The starting design is a nanobody that sits against the helices and a connecting loop of a Cpl-7 lysozyme C-terminal domain-containing protein from Bacillus cereus.

Target: MSNMDKVAAGILNAFNIQSGNSTSTPNKTNEQIADEVINGKWGNGEDRKNRLRAAGYDPAVIQALVNKKLS

Starting design: QVQLVESGGGLVQPGGSLRLSCAASRSLSSGTLTGWYRQAPGKERESVASHGPYGGTYYADSVKGRFTISRDNAKNTVYLQMNSLKPEDTAVYYCTTDRLTVERTSWGQGTQVTVSS

Backbone model:
């Protein structure tokens, strides 16, 4: 029951990750992760990159989506 | 480089409240993630609360329901309201900003919070 992606600013993932998508690495889309980064769930700087890599995400791909969402 | 100055720390009894402020030396861009980390003696620094550029927030499980982060862009200031304080909240609290599109994090020098039972 690690960090569930609750987002205070909006309704994100009413369906929860557990609804049958059970791959052992990235369960969430890159878009969902980018939203979580914007809300601060993944921390800052190198800590964020390390946590993203450990969860099976490419920090550069996530950063590109973050940049697009904030443009 | 932005400078961050925290204030509002101090000594408080369990159950008490404190409000931390973090004044930024320059205007925070709309794409800036702001937040608070804390570090207790002998422990690693941990994220406590974050406030995103679109108004979303994130809290560590240990502080949910007790701490509230807010941001006043007109004053370039971030606040952390800490209620129902416990001895385990004792730490140096650091304000952070992260300019998300340029991957740049700034840190304040920290303010001590001591909750004494």
């Amino acid at each position: 029951m690690s960090n569930m992606d609750k987002v205070a600013a909006g309704i994100l993932n009413a369906f929860n990750i557990q609804s049958g998508n059970s791959t052992s690495t990235p369960n969430k889309t890159n878009e969902q992760i980018a939203d979580e980064v914007i809300n601060g769930k993944w921390g800052n700087g190198e800590d964020r990159k390390n946590r993203l890599r450990a969860a099976g995400y490419d920090p550069a791909v996530i950063q590109a989506l973050v940049n697009k969402k904030l443009s | 480089q932005v400078q961050l100055v925290e204030s509002g720390g101090g000594l408080v009894q369990p159950g008490g409240s404190l409000r931390l402020s973090c004044a930024a030396s320059r205007s925070l861009s709309s794409g800036t993630l702001t937040g608070w980390y804390r570090q207790a003696p002998g422990k690693e620094r941990e994220s406590v609360a974050s406030h995103g550029p679109y108004g979303g927030t994130y809290y560590a499980d240990s502080v949910k329901g007790r701490f509230t982060i807010s941001r006043d862009n007109a004053k370039n200031t971030v606040y952390l309201q800490m209620n129902s304080l416990k001895p385990e909240d004792t730490a140096v609290y650091y304000c952070t900003t992260d300019r998300l599109t340029v991957e740049r994090t700034s840190w304040g020098q920290g303010t001590q919070v001591t909750v004494s039972s």

Residues are numbered sequentially along each chain, not by an antibody scheme. The binder's CDR1 and CDR2 cover the target's I38 to K41, and framework residue Y37 meets the target's N44. CDR3 stretches from N44 to L70 on the target, forming salt bridges with R48 and K49. All structures and binding outcomes here are computed, not measured.

The first design carries G52N in CDR2, where the glycine only grazes the target's I38. Predicted binding is weaker. The model cannot place this binder reliably, perhaps because the site has no room for a side chain.

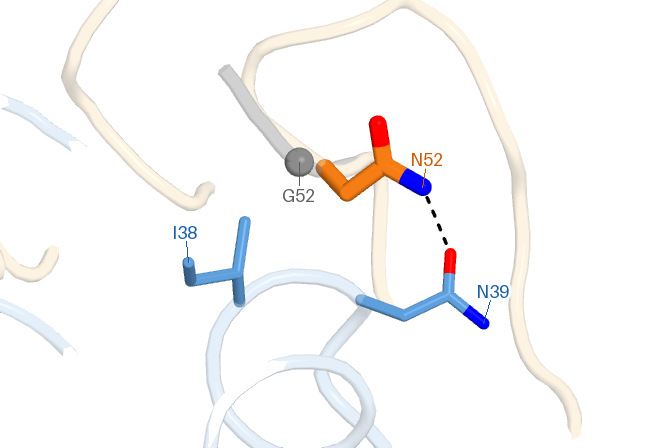
G52N beside the target's I38 and N39, with the old side chain gray, the new one orange and target residues blue. In every panel, a dashed line is a polar contact in that particular model; the text follows the consensus of the predictions, so the two can differ.

G31M/T101N changes a CDR1 glycine at the edge of the target's L70 and a CDR3 threonine resting on its N67 and L70. Computed binding is about the same. M31 now leans on L70, while N101 scarcely reaches either residue, so a gain may offset a loss.

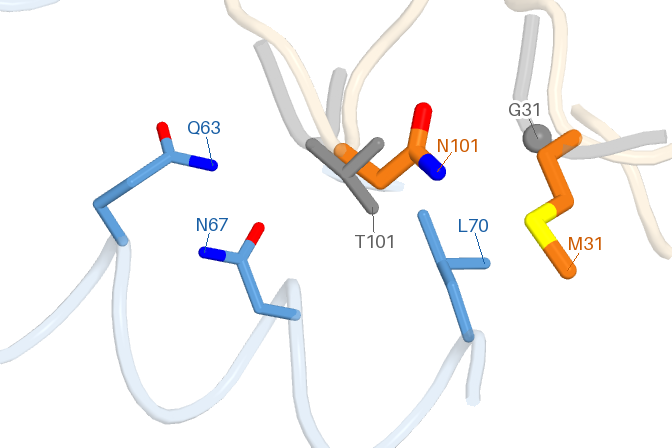
G31M/T101N with the target's Q63, N67 and L70.

G31S alters the same glycine near the target's L70, this time alone. Predicted binding hardly moves. Serine seems too short to add much, as it too only brushes L70. The binder's T101 loses contact with the target's N67 at no evident cost.

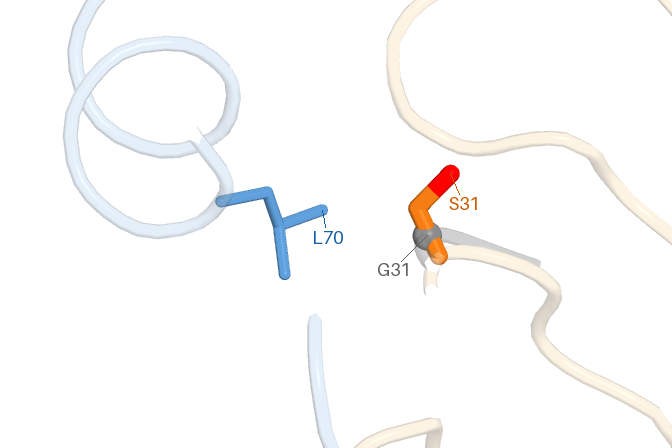
G31S beside the target's L70.

D98T/L100D replaces two CDR3 residues. D98 lies against the target's N44 and pairs with its R48, while L100 rests on the target's I38 and L70 and makes a backbone hydrogen bond to Q63. Computed binding goes down sharply, and no reliable pose emerges. Losing the salt bridge or putting a charge on a hydrophobic patch could each be responsible.

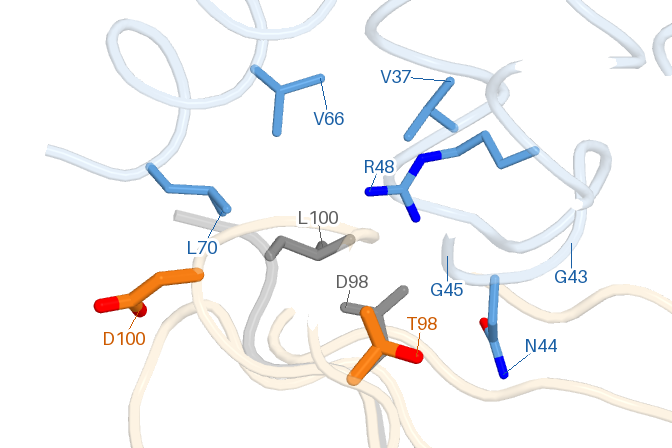
D98T/L100D laid onto the earlier pose, with target residues including N44, R48 and L70.

In Y54V/T101E, the CDR2 tyrosine being replaced covers the target's I38 and L70 and hydrogen-bonds to the K69 backbone; the threonine touches the target's N67 and L70. This design is expected to be a weaker binder. V54 merely skims the target's I38 and N39, and E101 keeps only L70. The missing ring is a plausible cause, though the swaps are not separated.

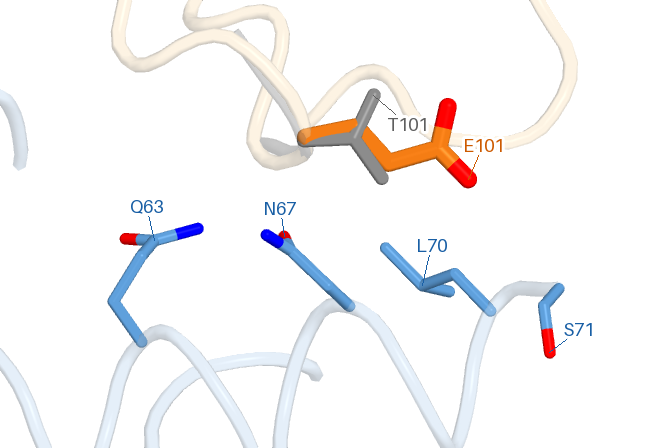
T101E with the target's Q63, N67, L70 and S71.

L33N replaces the CDR1 leucine lying over the target's G40. The result is predicted to bind more weakly. N33 hydrogen-bonds to the backbone of the target's V37, but the binder's Y37 loses its bond to the target's N44 backbone. The new bond apparently does not repay that loss and the leucine's packing.

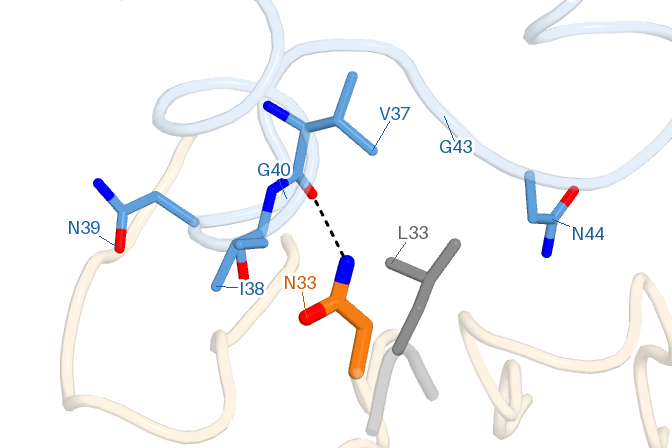
L33N with target residues including V37, G40 and N44.

G56I, again made on the starting design, changes a CDR2 glycine that scarcely reaches the target's N39. Predicted binding is stronger, making this the best design so far. The binder's I56 and Y58 both settle against N39, although its Y54 leaves the target's L70. The larger side chain probably covers surface that glycine left unused.

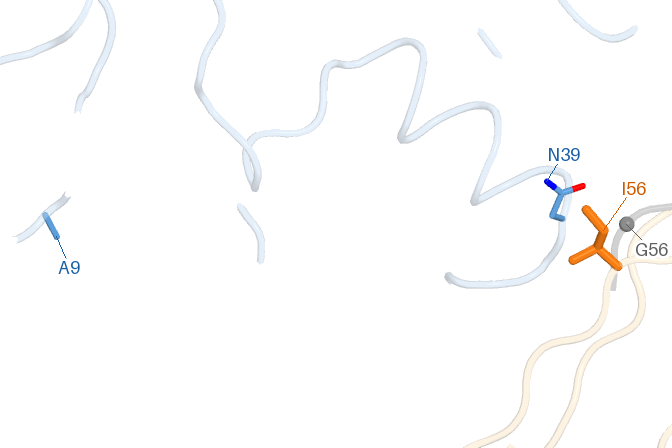
G56I with the target's A9 and N39.

L100V shortens the leucine that sits on the target's I38 and L70. This design is far less likely to bind, by the model, which finds no dependable placement for it. Valine is also hydrophobic, so leucine's reach and shape seem to matter.

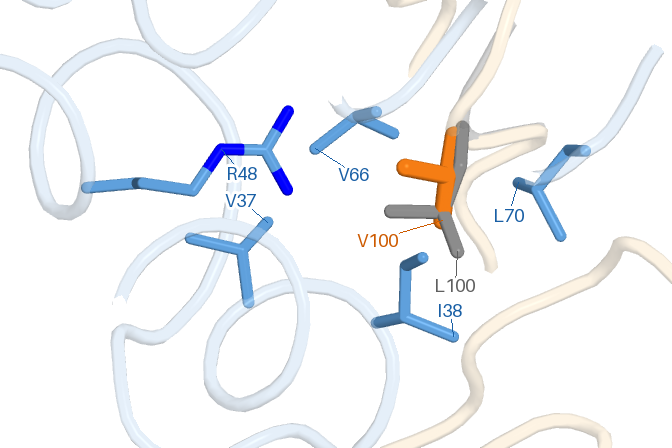
L100V laid onto the earlier pose, with target residues including I38, V66 and L70.

G31N/T96I changes the glycine near the target's L70 and a CDR3 threonine that hydrogen-bonds to its N44. Computed binding goes up, and both swaps join G56I in the best design so far. N31 rests on L70 and I96 on N44. Elsewhere in the binder, Y54 regains L70 and D98 adds a hydrogen bond to N44, while Y58 and T105 part from the target's N39 and N44, respectively. Better packing at either site could explain the gain.

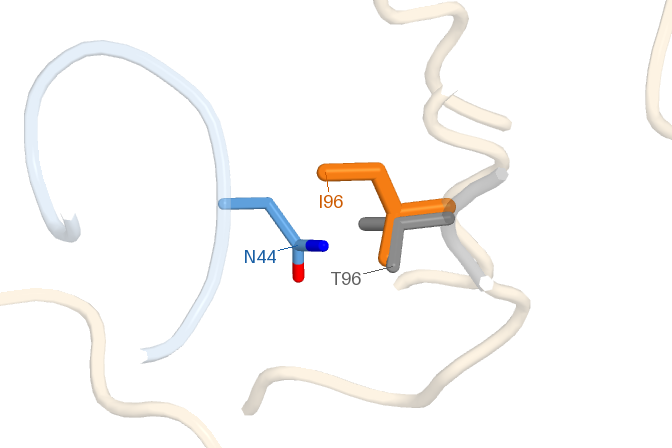
T96I beside the target's N44.

N31T/E103G replaces that new asparagine on the target's L70 and a CDR3 glutamate that pairs with its K49 and lies along its Q63. Predicted binding is weaker. T31 still meets L70, but G103 only grazes the target's R48 and Q63, and the binder's D98 loses its hydrogen bond to the target's N44. Removing the glutamate side chain may loosen CDR3, although T31 could share the blame.

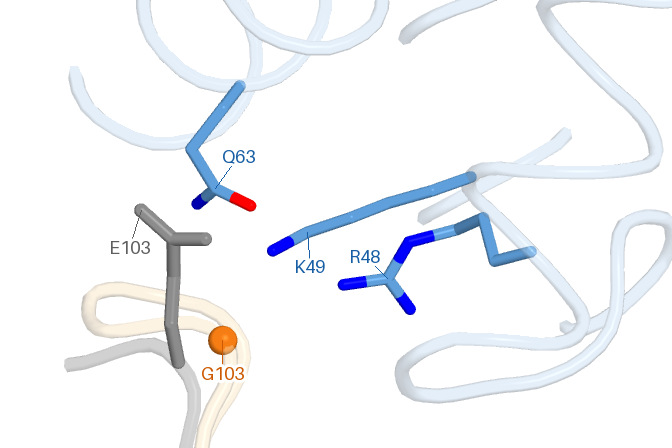
E103G with the target's R48, K49 and Q63.

T57S/D98R alters a CDR2 threonine on the fringe of the target's N39 and the aspartate that engages its N44 and R48. The design is expected to be a much weaker binder. No trustworthy pose is found; repulsion between the new arginine and R48 is the likeliest reason, though the serine is not tested alone.

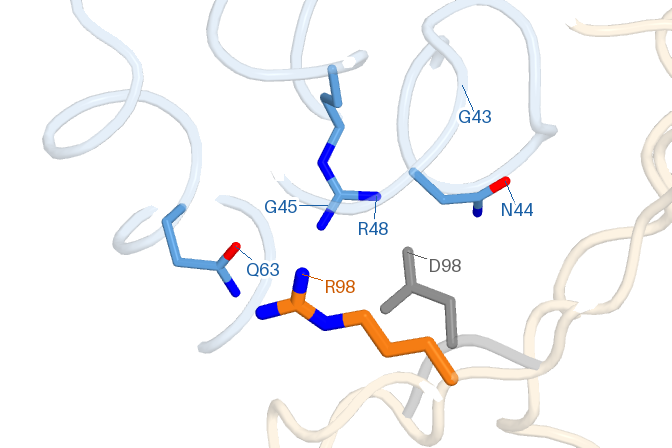
D98R laid onto the earlier pose, with target residues including N44, G45 and R48.

E103Q removes the charge from the glutamate that meets the target's K49 and Q63. Computed binding is essentially unchanged, and the swap is not kept. Q103 loses the salt bridge but stays against Q63, suggesting that the charge is dispensable here.

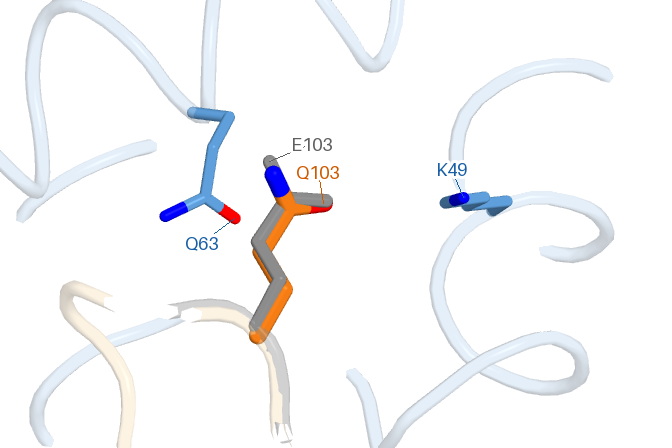
E103Q with the target's K49 and Q63.

N31I puts a hydrophobic residue in place of the asparagine on the target's L70. The design is predicted to bind more weakly. I31 keeps that contact, but the binder's Y54 comes away from the target's I38. Branching close to the backbone may disturb the neighboring loop.

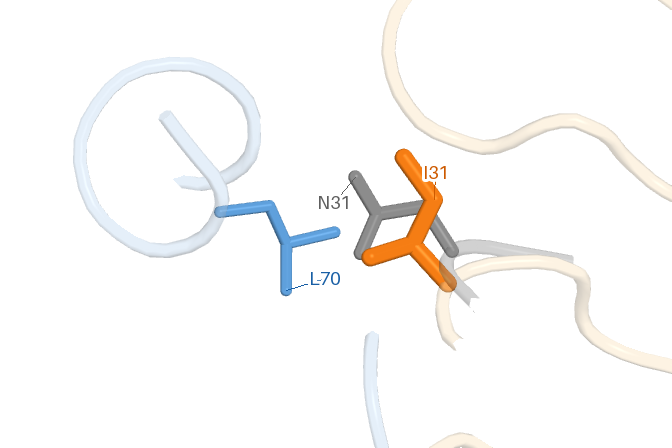
N31I beside the target's L70.

L100I exchanges the leucine on the target's I38 and L70 for its isomer. Computed binding goes down. I100 retains leucine's contacts and adds the target's V66, yet the binder's L33 and Y54 lose the target's G40 and L70, respectively. Like valine, isoleucine branches at the beta carbon, which may shift how the binder seats.

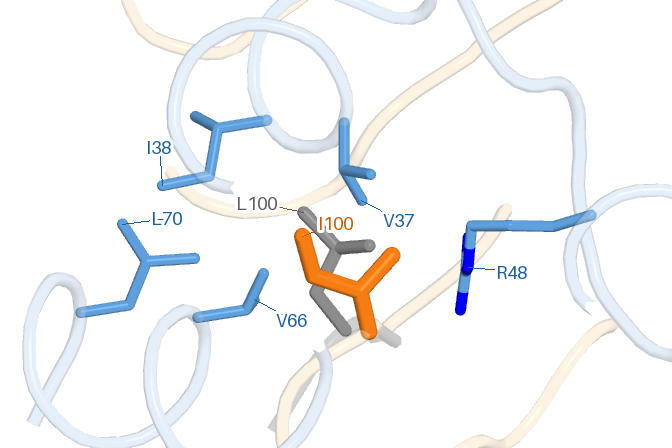
L100I with target residues including I38, V66 and L70.

I56E replaces the isoleucine lying against the target's N39. By the model, this design is less likely to bind. E56 still reaches N39, while the binder's D98 loses its hydrogen bond to the target's N44. The local contacts do not explain the drop, though a charge may be costly to shield from water here.

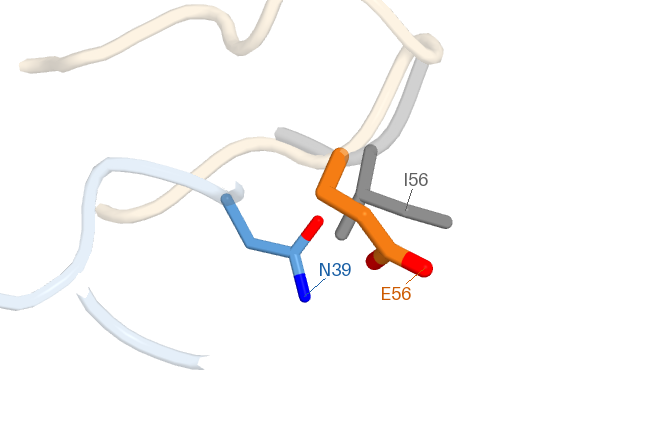
I56E beside the target's N39.

D98K reverses the charge of the aspartate facing the target's N44 and R48. Predicted binding is far weaker, with no credible pose. This single swap supports the inference that R48 needs an acidic partner.

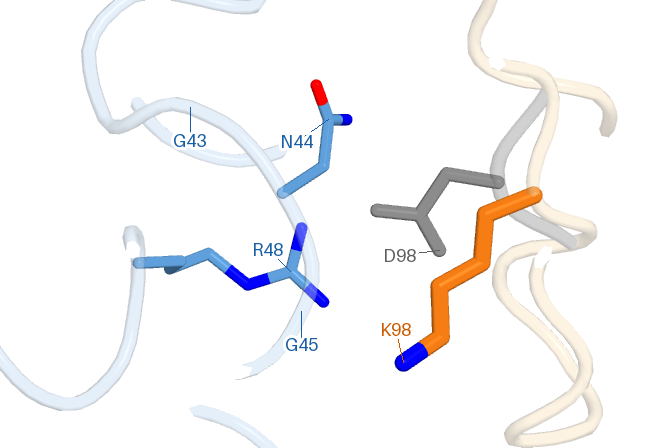
D98K laid onto the earlier pose, with the target's G43, N44, G45 and R48.

D98E lengthens that same aspartate at the target's N44 and R48 by one methylene. The design is predicted to bind more tightly and becomes the best design so far. E98 keeps the aspartate's contacts and adds a hydrogen bond to the backbone of the target's G45. The binder's L33 also gains packing and a backbone hydrogen bond with N44. The extra reach seems to engage the loop more fully while preserving the salt bridge.

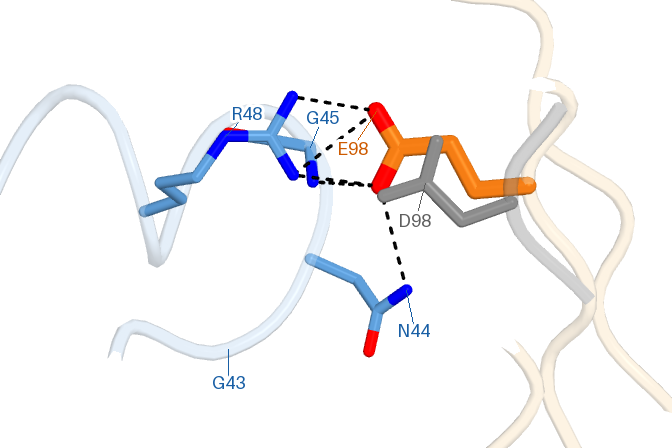
D98E with the target's G43, N44, G45 and R48.

I96T returns the isoleucine on the target's N44 to the original threonine. Computed binding goes down, so I96 stays. The threonine's hydrogen bond reappears, as does the contact from the binder's T105, but its L33 lets go of N44 and its E98 no longer lies snugly against that residue. In this setting, nonpolar bulk appears to organize the site better than a direct hydrogen bond.

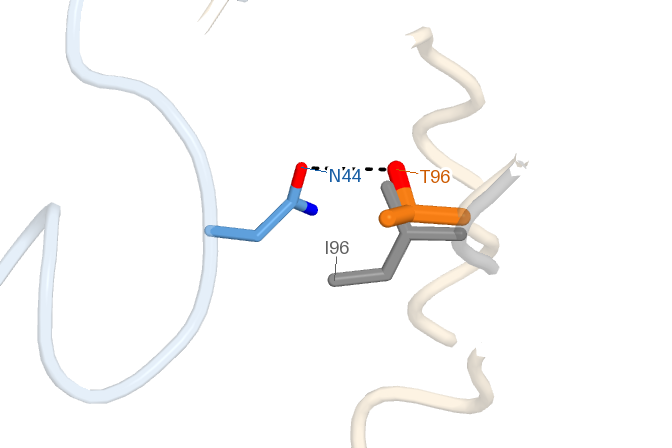
I96T beside the target's N44.

The best design overall carries G31N/G56I/T96I/D98E. Its predicted binding is far stronger than that of the starting design, and its interface is modelled with confidence.

Final design: QVQLVESGGGLVQPGGSLRLSCAASRSLSSNTLTGWYRQAPGKERESVASHGPYGITYYADSVKGRFTISRDNAKNTVYLQMNSLKPEDTAVYYCITERLTVERTSWGQGTQVTVSS

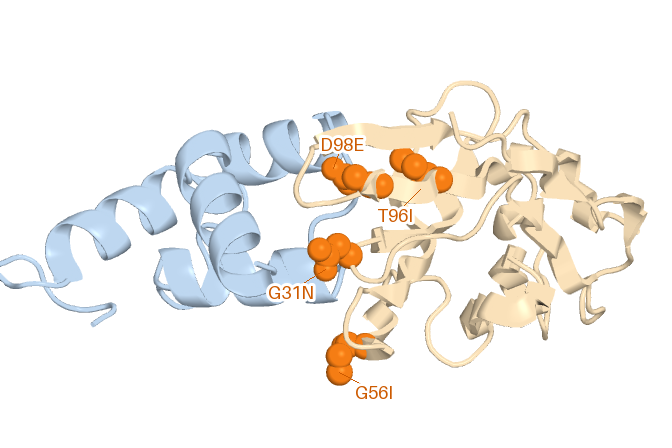
The final complex, with the target pale blue, the binder pale orange and the side chains that differ from the start as orange spheres.

The predictions favor a binder that holds both the target's polar N44 to R48 stretch and its hydrophobic I38 and L70 patch. The first calls for an acid at binder position 98, preferably glutamate, supported by isoleucine at 96, leucine at 33 and the framework's Y37. The second calls for leucine at 100 and probably a large ring at 54. At the rim, isoleucine at 56 suits the target's N39, asparagine at 31 fares better than isoleucine, and 103 accepts glutamate or glutamine.

The swaps to avoid are a positive charge at 98, valine or isoleucine at 100, asparagine at 33 or 52, and glutamate in place of I56. An added contact is not enough on its own: the favored swaps extend the interface while keeping hold of both the loop and the patch.